# Edits to a minibinder against a BsuPI domain-containing protein

The target was the intracellular proteinase inhibitor BsuPI domain-containing protein from Bacillaceae.

Target sequence: MKKLSLYTLSSFFLLAGCSSGTDLNDVQFVHSQFVSEPMPTFAMILENENNQEIDVAYELLFLDDGVNEYFEHESASIHAEIPNTIPGDQEFTFSVNLEEVPPDDILENLYDFDLNLQEFDGDEIVNERTIEVRAE

Starting binder sequence: MSREEIIKKIKKIMKKYEEKFLKWLKKQDKVSERELRYVISSLKSWILEDLMKNIPVEKKRAKKIFEELFEIFKKYVEEQVEEKNQ

Predicted complex (target, then binder):
């Protein structure tokens, strides 16, 4: 006894055609800045160019291993645990809280990093994209 | 935890950061649009982190309620900066 391959083909076609109305390639990096006041924060501004909302979390990986280690010890941001729902056609920010202003050798190496964006559907990651951010 | 209890916690934390924001604003002559965006981002991030440390369960629900209240807080911050710049 065999299942109909026609039904299987239709299911694949439907899933591919209806699975996403959003595209991570339409989420653009705009700018990043360390802000010392009112509270120390590394902020990243992005723009959602999709016409629809998108659920996005991120991971941040600096080129400088010293910066990565500094952020692992000095950051307590939990935004990556819970994706952010970002409205369509809007700028938005990701922010990392720092307990104190970093020393200069960390600050001068903050602006070379990879930003891994993770698109969620419910609790499942359904897409990923890495943006390479380089100073200048 | 009831919605009212969550709102109370959020407002208490927001008051703490409002005080920090106003203290910083007093030191400024003018605040650019870019500075304002970063200050709002910093305030949101720090308030949310304090909230998450103080909410034992239902973090997703608390974050959702926070997002609603933060829109009101954001408008307040924008108004204070607008007054400063005039």
């Amino acid at each position: 006894m065999k299942k109909l391959s026609l039904y299987t083909l239709s299911s694949f076609f439907l899933l591919a055609g209806c699975s996403s109305g959003t595209d991570l390639n339409d989420v653009q990096f705009v700018h990043s800045q360390f802000v010392s006041e009112p509270m120390p924060t590394f902020a990243m501004i992005l723009e959602n160019e999709n016409n629809q909302e998108i659920d996005v979390a991120y991971e941040l990986l600096f080129l400088d291993d010293g910066v990565n280690e500094y952020f692992e010890h000095e950051s307590a941001s939990i935004h990556a645990e819970i994706p952010n729902t970002i409205p369509g056609d809007q700028e938005f920010t990701f922010s990392v809280n720092l307990e104190e202003v970093p020393p200069d050798d960390i600050l001068e190496n903050l602006y070379d990093f990879d930003l891994n964006l993770q698109e969620f559907d419910g609790d499942e990651i359904v897409n990923e994209r890495t943006i390479e951010v380089r100073a200048e | 935890m009831s919605r009212e209890e969550i709102i109370k916690k959020i407002k208490k934390i927001m008051k703490k950061y409002e005080e920090k924001f106003l203290k910083w604003l007093k030191k400024q002559d003018k605040v650019s649009e870019r500075e304002l965006r970063y200050v709002i981002s910093s305030l949101k991030s720090w308030i949310l982190e304090d909230l998450m440390k103080n909410i034992p369960v239902e973090k997703k629900r608390a974050k959702k309620i926070f997002e609603e209240l933060f829109e009101i807080f954001k408008k307040y911050v924008e108004e204070q900066v607008e007054e400063k710049n005039q």

All structures and binding outcomes described here were computed predictions, and none was measured.

(1) The edit Y17W replaced a tyrosine in the binder's first helix that rested against target M39. The mutant ranked lower than the starting design, which remained the parent sequence. W17 still reached target M39 and binder W24 gained a hydrogen bond to target E37, but binder K20 and L43 lost contact with M39, as did binder W46 with target P40. The larger ring probably crowded the side chains gathered around the methionine.

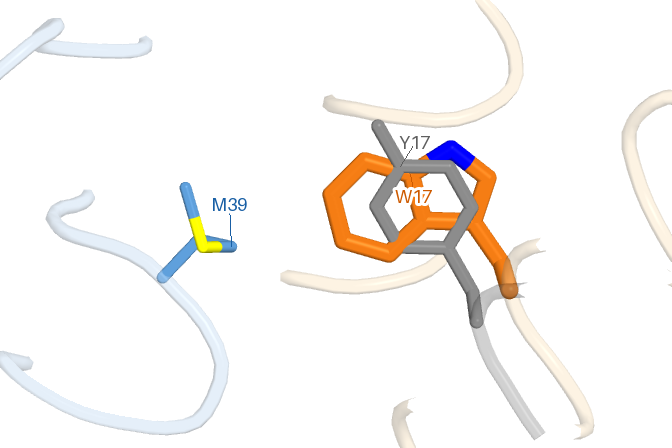
Y17W beside target M39, with the old side chain in gray, the new one in orange and the target in blue. Throughout, dashed lines are the polar contacts of just the one model drawn; only those that persist from model to model count as bonds in the text.

(2) E49S and M52I were combined in the second helix. E49 had lain along target A76, S77 and I78 and hydrogen-bonded to the I78 backbone, while M52 had only grazed I78. The ranking was essentially unchanged, and neither edit was kept. S49 made marginal contact with target N97, as did I52 with target I82, suggesting that the glutamate's contacts were dispensable in this setting.

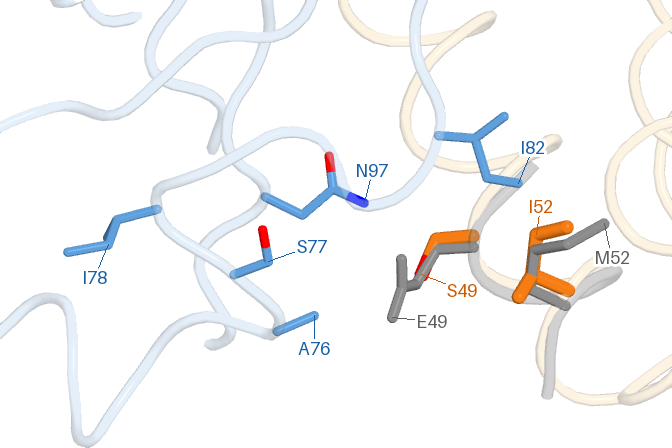
E49S and M52I with target A76, S77, I78, I82 and N97.

(3) Y17K and L43G changed residues in the first and second helices that both touched target M39. This mutant ranked far lower and was discarded. It could not be placed reliably on the target. Loss of the nonpolar surface around M39 was a plausible cause, and glycine may also have destabilized the helix, but the effects of the two edits could not be separated.

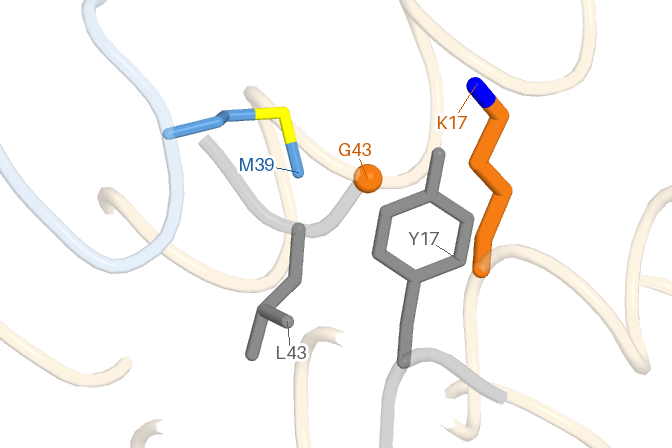
Y17K and L43G shown with target M39.

(4) In the second helix, V39M lengthened a side chain that sat against target P38. The modelled interface deteriorated, so valine was retained. The new methionine found no consistent partner and the binder shifted: its R34 replaced R37 in the salt bridge to target E91, and its Y38 lost a hydrogen bond to target H31 and contact with Q33. A compact side chain apparently fitted the proline better than a long, flexible one.

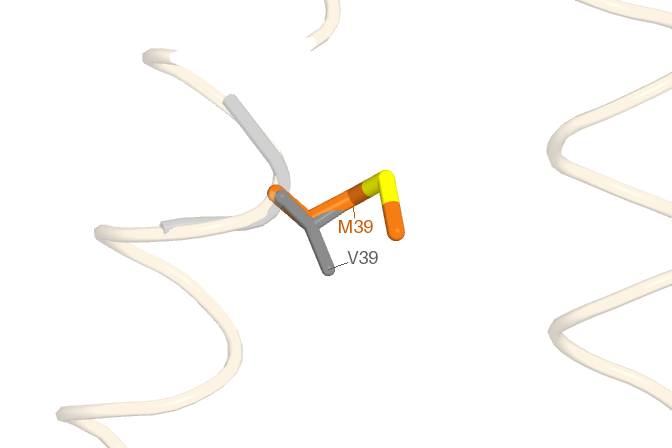
V39M, with the parent binder superimposed on the mutant's pose.

(5) L43Y put a phenol ring in place of the second-helix leucine adjoining target M39. The edit was predicted to be very harmful and was not kept. No dependable binding arrangement emerged, leaving no new contacts to inspect. One possible explanation was that the polar hydroxyl was poorly accommodated in the nonpolar surroundings of the methionine.

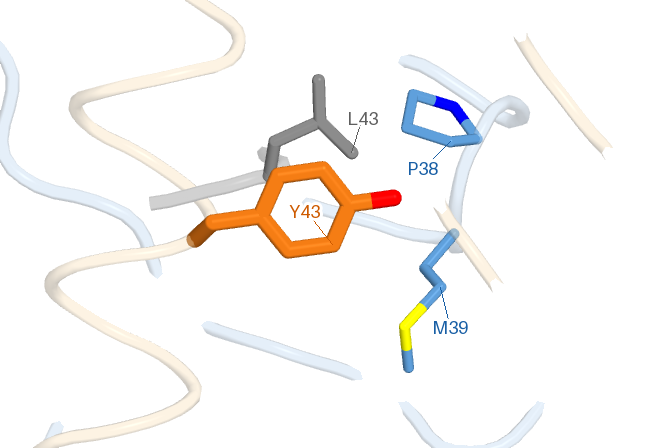
L43Y shown with target P38 and M39.

(6) K60R exchanged one positive residue for another in the third helix, where the lysine formed a salt bridge with target D123. The mutant ranked about level with the parent sequence, which was retained. R60 preserved the bridge and added a hydrogen bond to the backbone of target G122. The extra bond may have offered little because water competes for such polar groups.

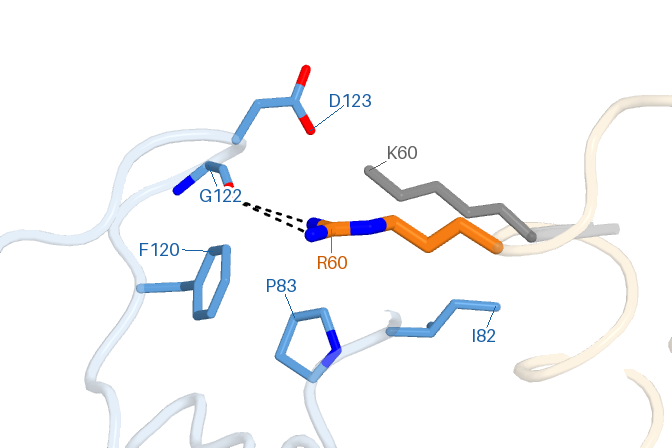
K60R with target I82, P83, F120, G122 and D123.

(7) M52Y introduced an aromatic ring at the second-helix position that had only brushed target I78. It was predicted to be harmless but brought no clear gain, and the parent sequence stayed as it was. Y52 settled against target I82, as did binder K60, and binder K59 formed a salt bridge with target E81. These added contacts seemed to contribute little by themselves.

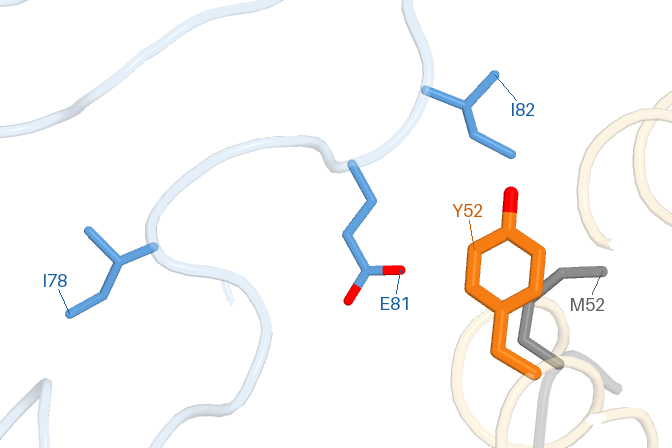
M52Y with target I78, E81 and I82.

(8) R37Q removed the charge from a second-helix residue that formed a salt bridge with target E91. The modelled interface improved, and the mutant became the parent sequence. Q37 engaged E91 through a hydrogen bond and lay against target I45, which binder R34 now also reached. The shorter, neutral side chain probably allowed a closer fit to the isoleucine while still giving the glutamate a polar partner.

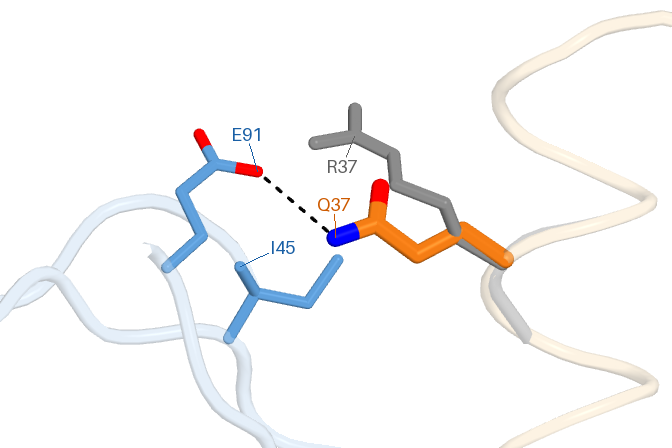
R37Q with target I45 and E91.

(9) One helical turn further along, S41A removed a hydroxyl from a residue that touched target T93 and hydrogen-bonded to target S95. This mutant ranked higher, and S41A was carried forward with R37Q. A41 kept the T93 contact without the hydrogen bond, while binder R34 and E49 drew away from target I45 and S77, respectively. The contacts did not explain the gain, which may have reflected alanine's preference for helices or its easier burial against the target strand.

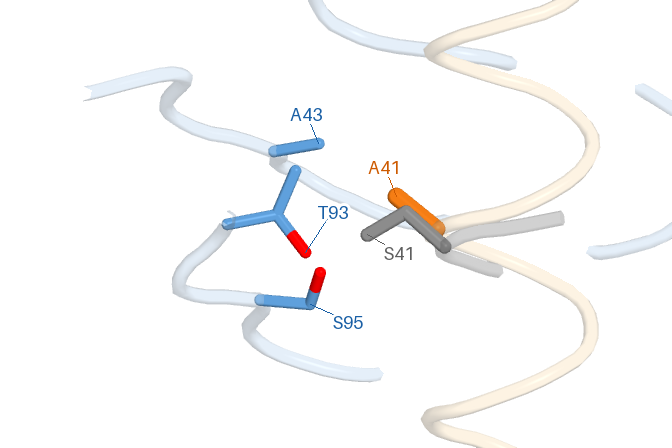
S41A with target A43, T93 and S95.

(10) L43F placed a phenyl ring at the second-helix position where leucine met target M39. The ranking hardly moved, and leucine stayed. F43 contacted both target P38 and M39, while binder W46 lost contact with target P40, perhaps an even exchange. Tolerance of this ring pointed to the hydroxyl as the difficulty with tyrosine, although that mutant had a different parent sequence.

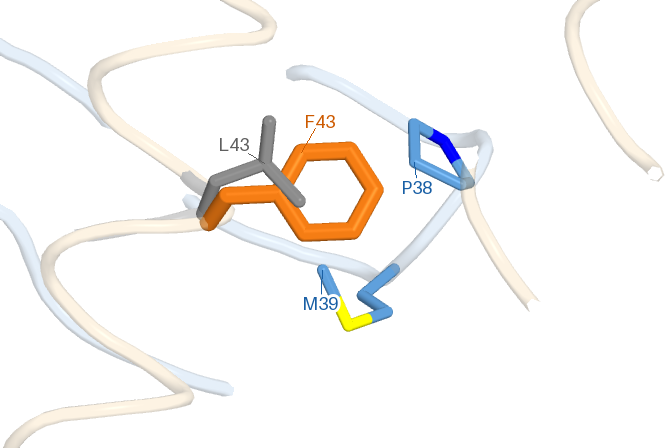
L43F shown with target P38 and M39.

(11) S42I and S45Y enlarged two serines in the second helix. S42 had hydrogen-bonded to target T41 and the backbone of target M39, and S45 to target N97. The modelled interface deteriorated sharply, and both edits were dropped. I42 touched target V35, P38, M39 and T41, while Y45 reached target N84, F94 and S95 and hydrogen-bonded to N84 and the T93 backbone. The serines' hydrogen bonds were gone, however, and binder Q37, V39 and L43 lost nonpolar contacts. Either or both of the bulkier residues may have pushed the helix out of its close fit.

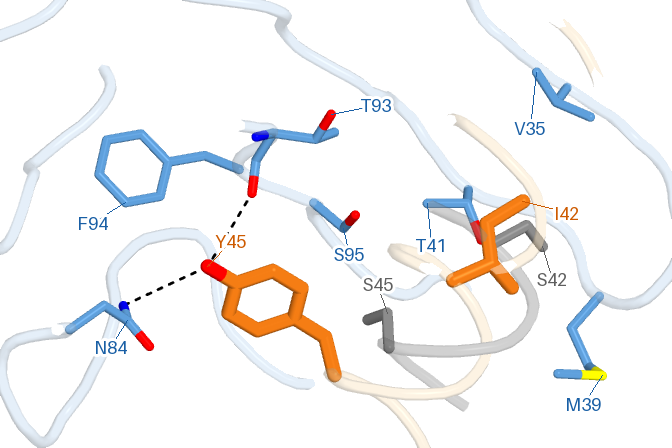
S42I and S45Y with target V35, M39, T41, N84, T93, F94 and S95.

(12) Y38L and M52Y altered opposite ends of the second helix. Y38 had hydrogen-bonded to target H31 and spread across H31, S32, Q33, V35, A43 and I45, whereas M52 had no stable partner. The pair was predicted to be helpful and entered the parent sequence. L38 touched only target Q33 and V35, and Y52 lay against target I78 and I82. Binder R34 and L48 regained contact with target I45 and H79, respectively, so the helix may have seated better along its length. The earlier neutral result for M52Y hinted at a role for Y38L, but that edit was never tested alone.

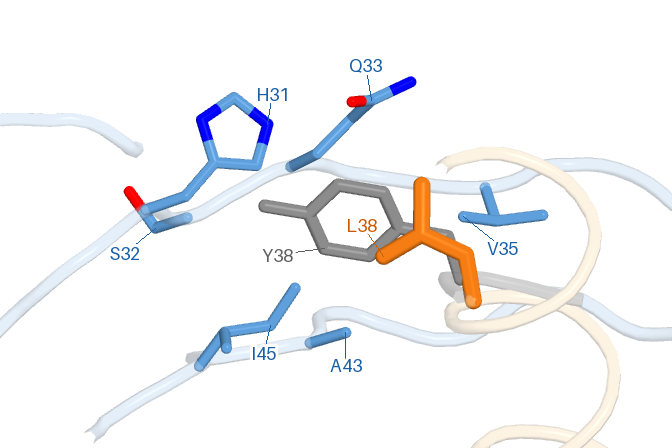
Y38L with target H31, S32, Q33, V35, A43 and I45.

(13) A41Q and L43W enlarged the second-helix residues facing target T93 and M39, respectively. The mutant ranked much lower and was set aside. Q41 still touched T93 and W43 met target P38 and M39, but binder Q37 lost its hold on target I45 and E91, and binder R34 left target H31. Added bulk at either site could have displaced the beginning of the helix.

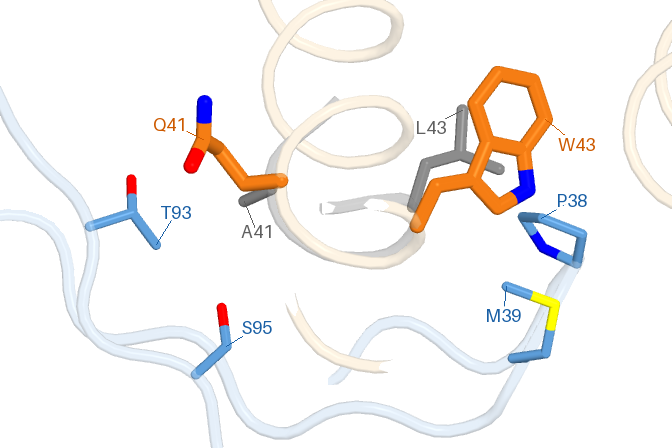
A41Q and L43W with target P38, M39, T93 and S95.

(14) S42H substituted an imidazole ring for the hydroxyl that hydrogen-bonded to target T41 and the M39 backbone. This second-helix edit was predicted to be severely harmful, and serine was retained. The mutant had no well-defined position on the target. In line with the mutant containing S42I, the site appeared to need a side chain small enough to approach the target backbone and bond to it.

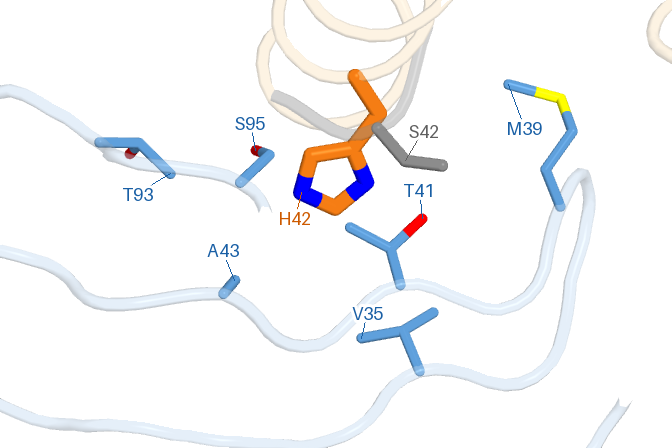
S42H with target V35, M39, T41, A43, T93 and S95.

(15) K60E reversed the charge of the third-helix lysine paired with target D123. The modelled interface neither improved nor deteriorated appreciably, and the parent sequence was unchanged. E60 made no lasting contact with the target. Together with K60R, this suggested that the salt bridge mattered little, possibly because the side chain could turn toward solvent.

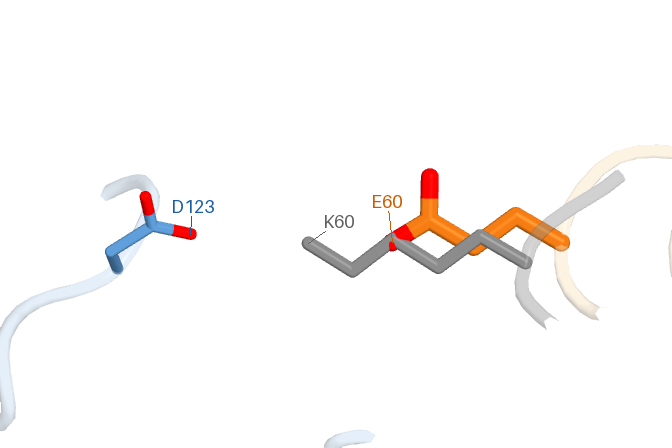
K60E shown with target D123.

(16) In the first helix, K27L replaced the lysine paired with target E37 by a nonpolar residue. The mutant ranked lower, so lysine was kept. L27 had no consistent partner, and binder L48 and Y52 lost contact with target H79 and I78, respectively, although binder K59 gained a salt bridge to target E81. The charge pair with E37 probably helped to hold the binder in its orientation.

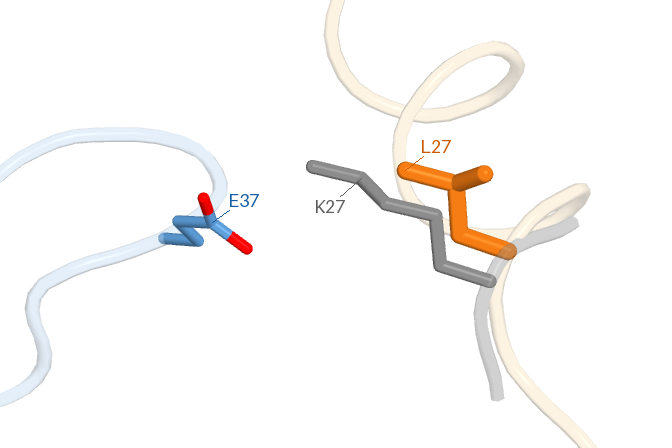
K27L shown with target E37.

(17) K59T shortened a third-helix residue that leaned on target I82. The edit was predicted to be harmless, with no clear benefit, and was not adopted. T59 did not steadily engage the target. Binder L48 and Y52 parted from target H79 and I82, respectively, while binder E49 gained contact with target S77. This side of the interface seemed able to rearrange at little cost.

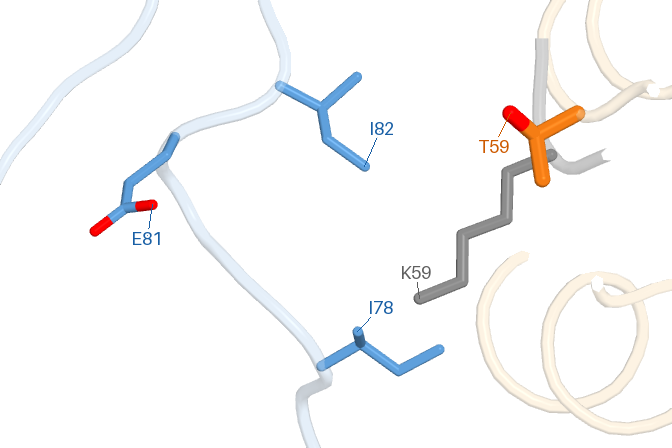
K59T with target I78, E81 and I82.

The best design was mutant 12, which carried R37Q, Y38L, S41A and M52Y. It ranked far higher than the starting design, and its interface was predicted with confidence.

Final binder sequence: MSREEIIKKIKKIMKKYEEKFLKWLKKQDKVSERELQLVIASLKSWILEDLYKNIPVEKKRAKKIFEELFEIFKKYVEEQVEEKNQ

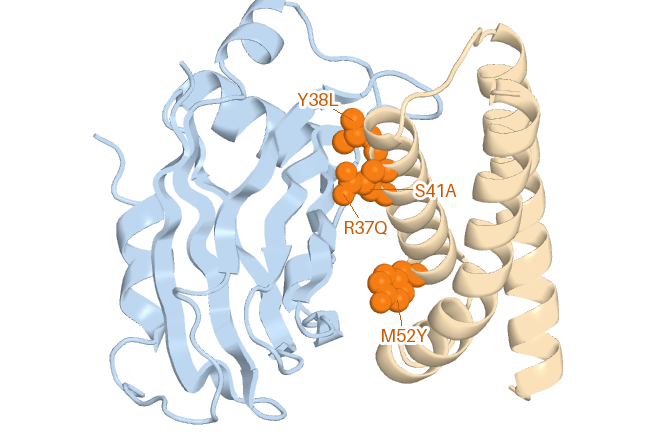
The final complex, with the target in pale blue, the binder in pale orange and the side chains that differ from the start as orange spheres.

Overall, the predictions favored a second helix fitted closely against the target's strands and its E37–P40 loop. This called for small residues at the center of the binder's contact face: alanine at 41 against target T93, and serine at 42 bonding to target T41 and the M39 backbone. Binder S45 and W46 both hydrogen-bonded to target N97, with W46 also covering target M39, P40 and L98, although S45 was never edited alone and W46 was not edited at all. Near target I45 and E91, neutral glutamine was preferred to arginine at binder position 37. Leucine at 38, facing target Q33 and V35, was favored in combination with tyrosine at 52.

Around target P38 and M39, the predictions favored a snug, largely nonpolar binder surface, with tyrosine over tryptophan at 17, valine over methionine at 39, and leucine or phenylalanine at 43, flanked by a lysine at 27 to pair with target E37. Binder positions 49, 52, 59 and 60 tolerated the edits tried, and extra contacts there did not by themselves raise the ranking. The changes to avoid were added bulk at 42, tyrosine at 43, enlargement of 41 and 43 together, combined loss of the nonpolar side chains at 17 and 43, and removal of the positive charge at 27.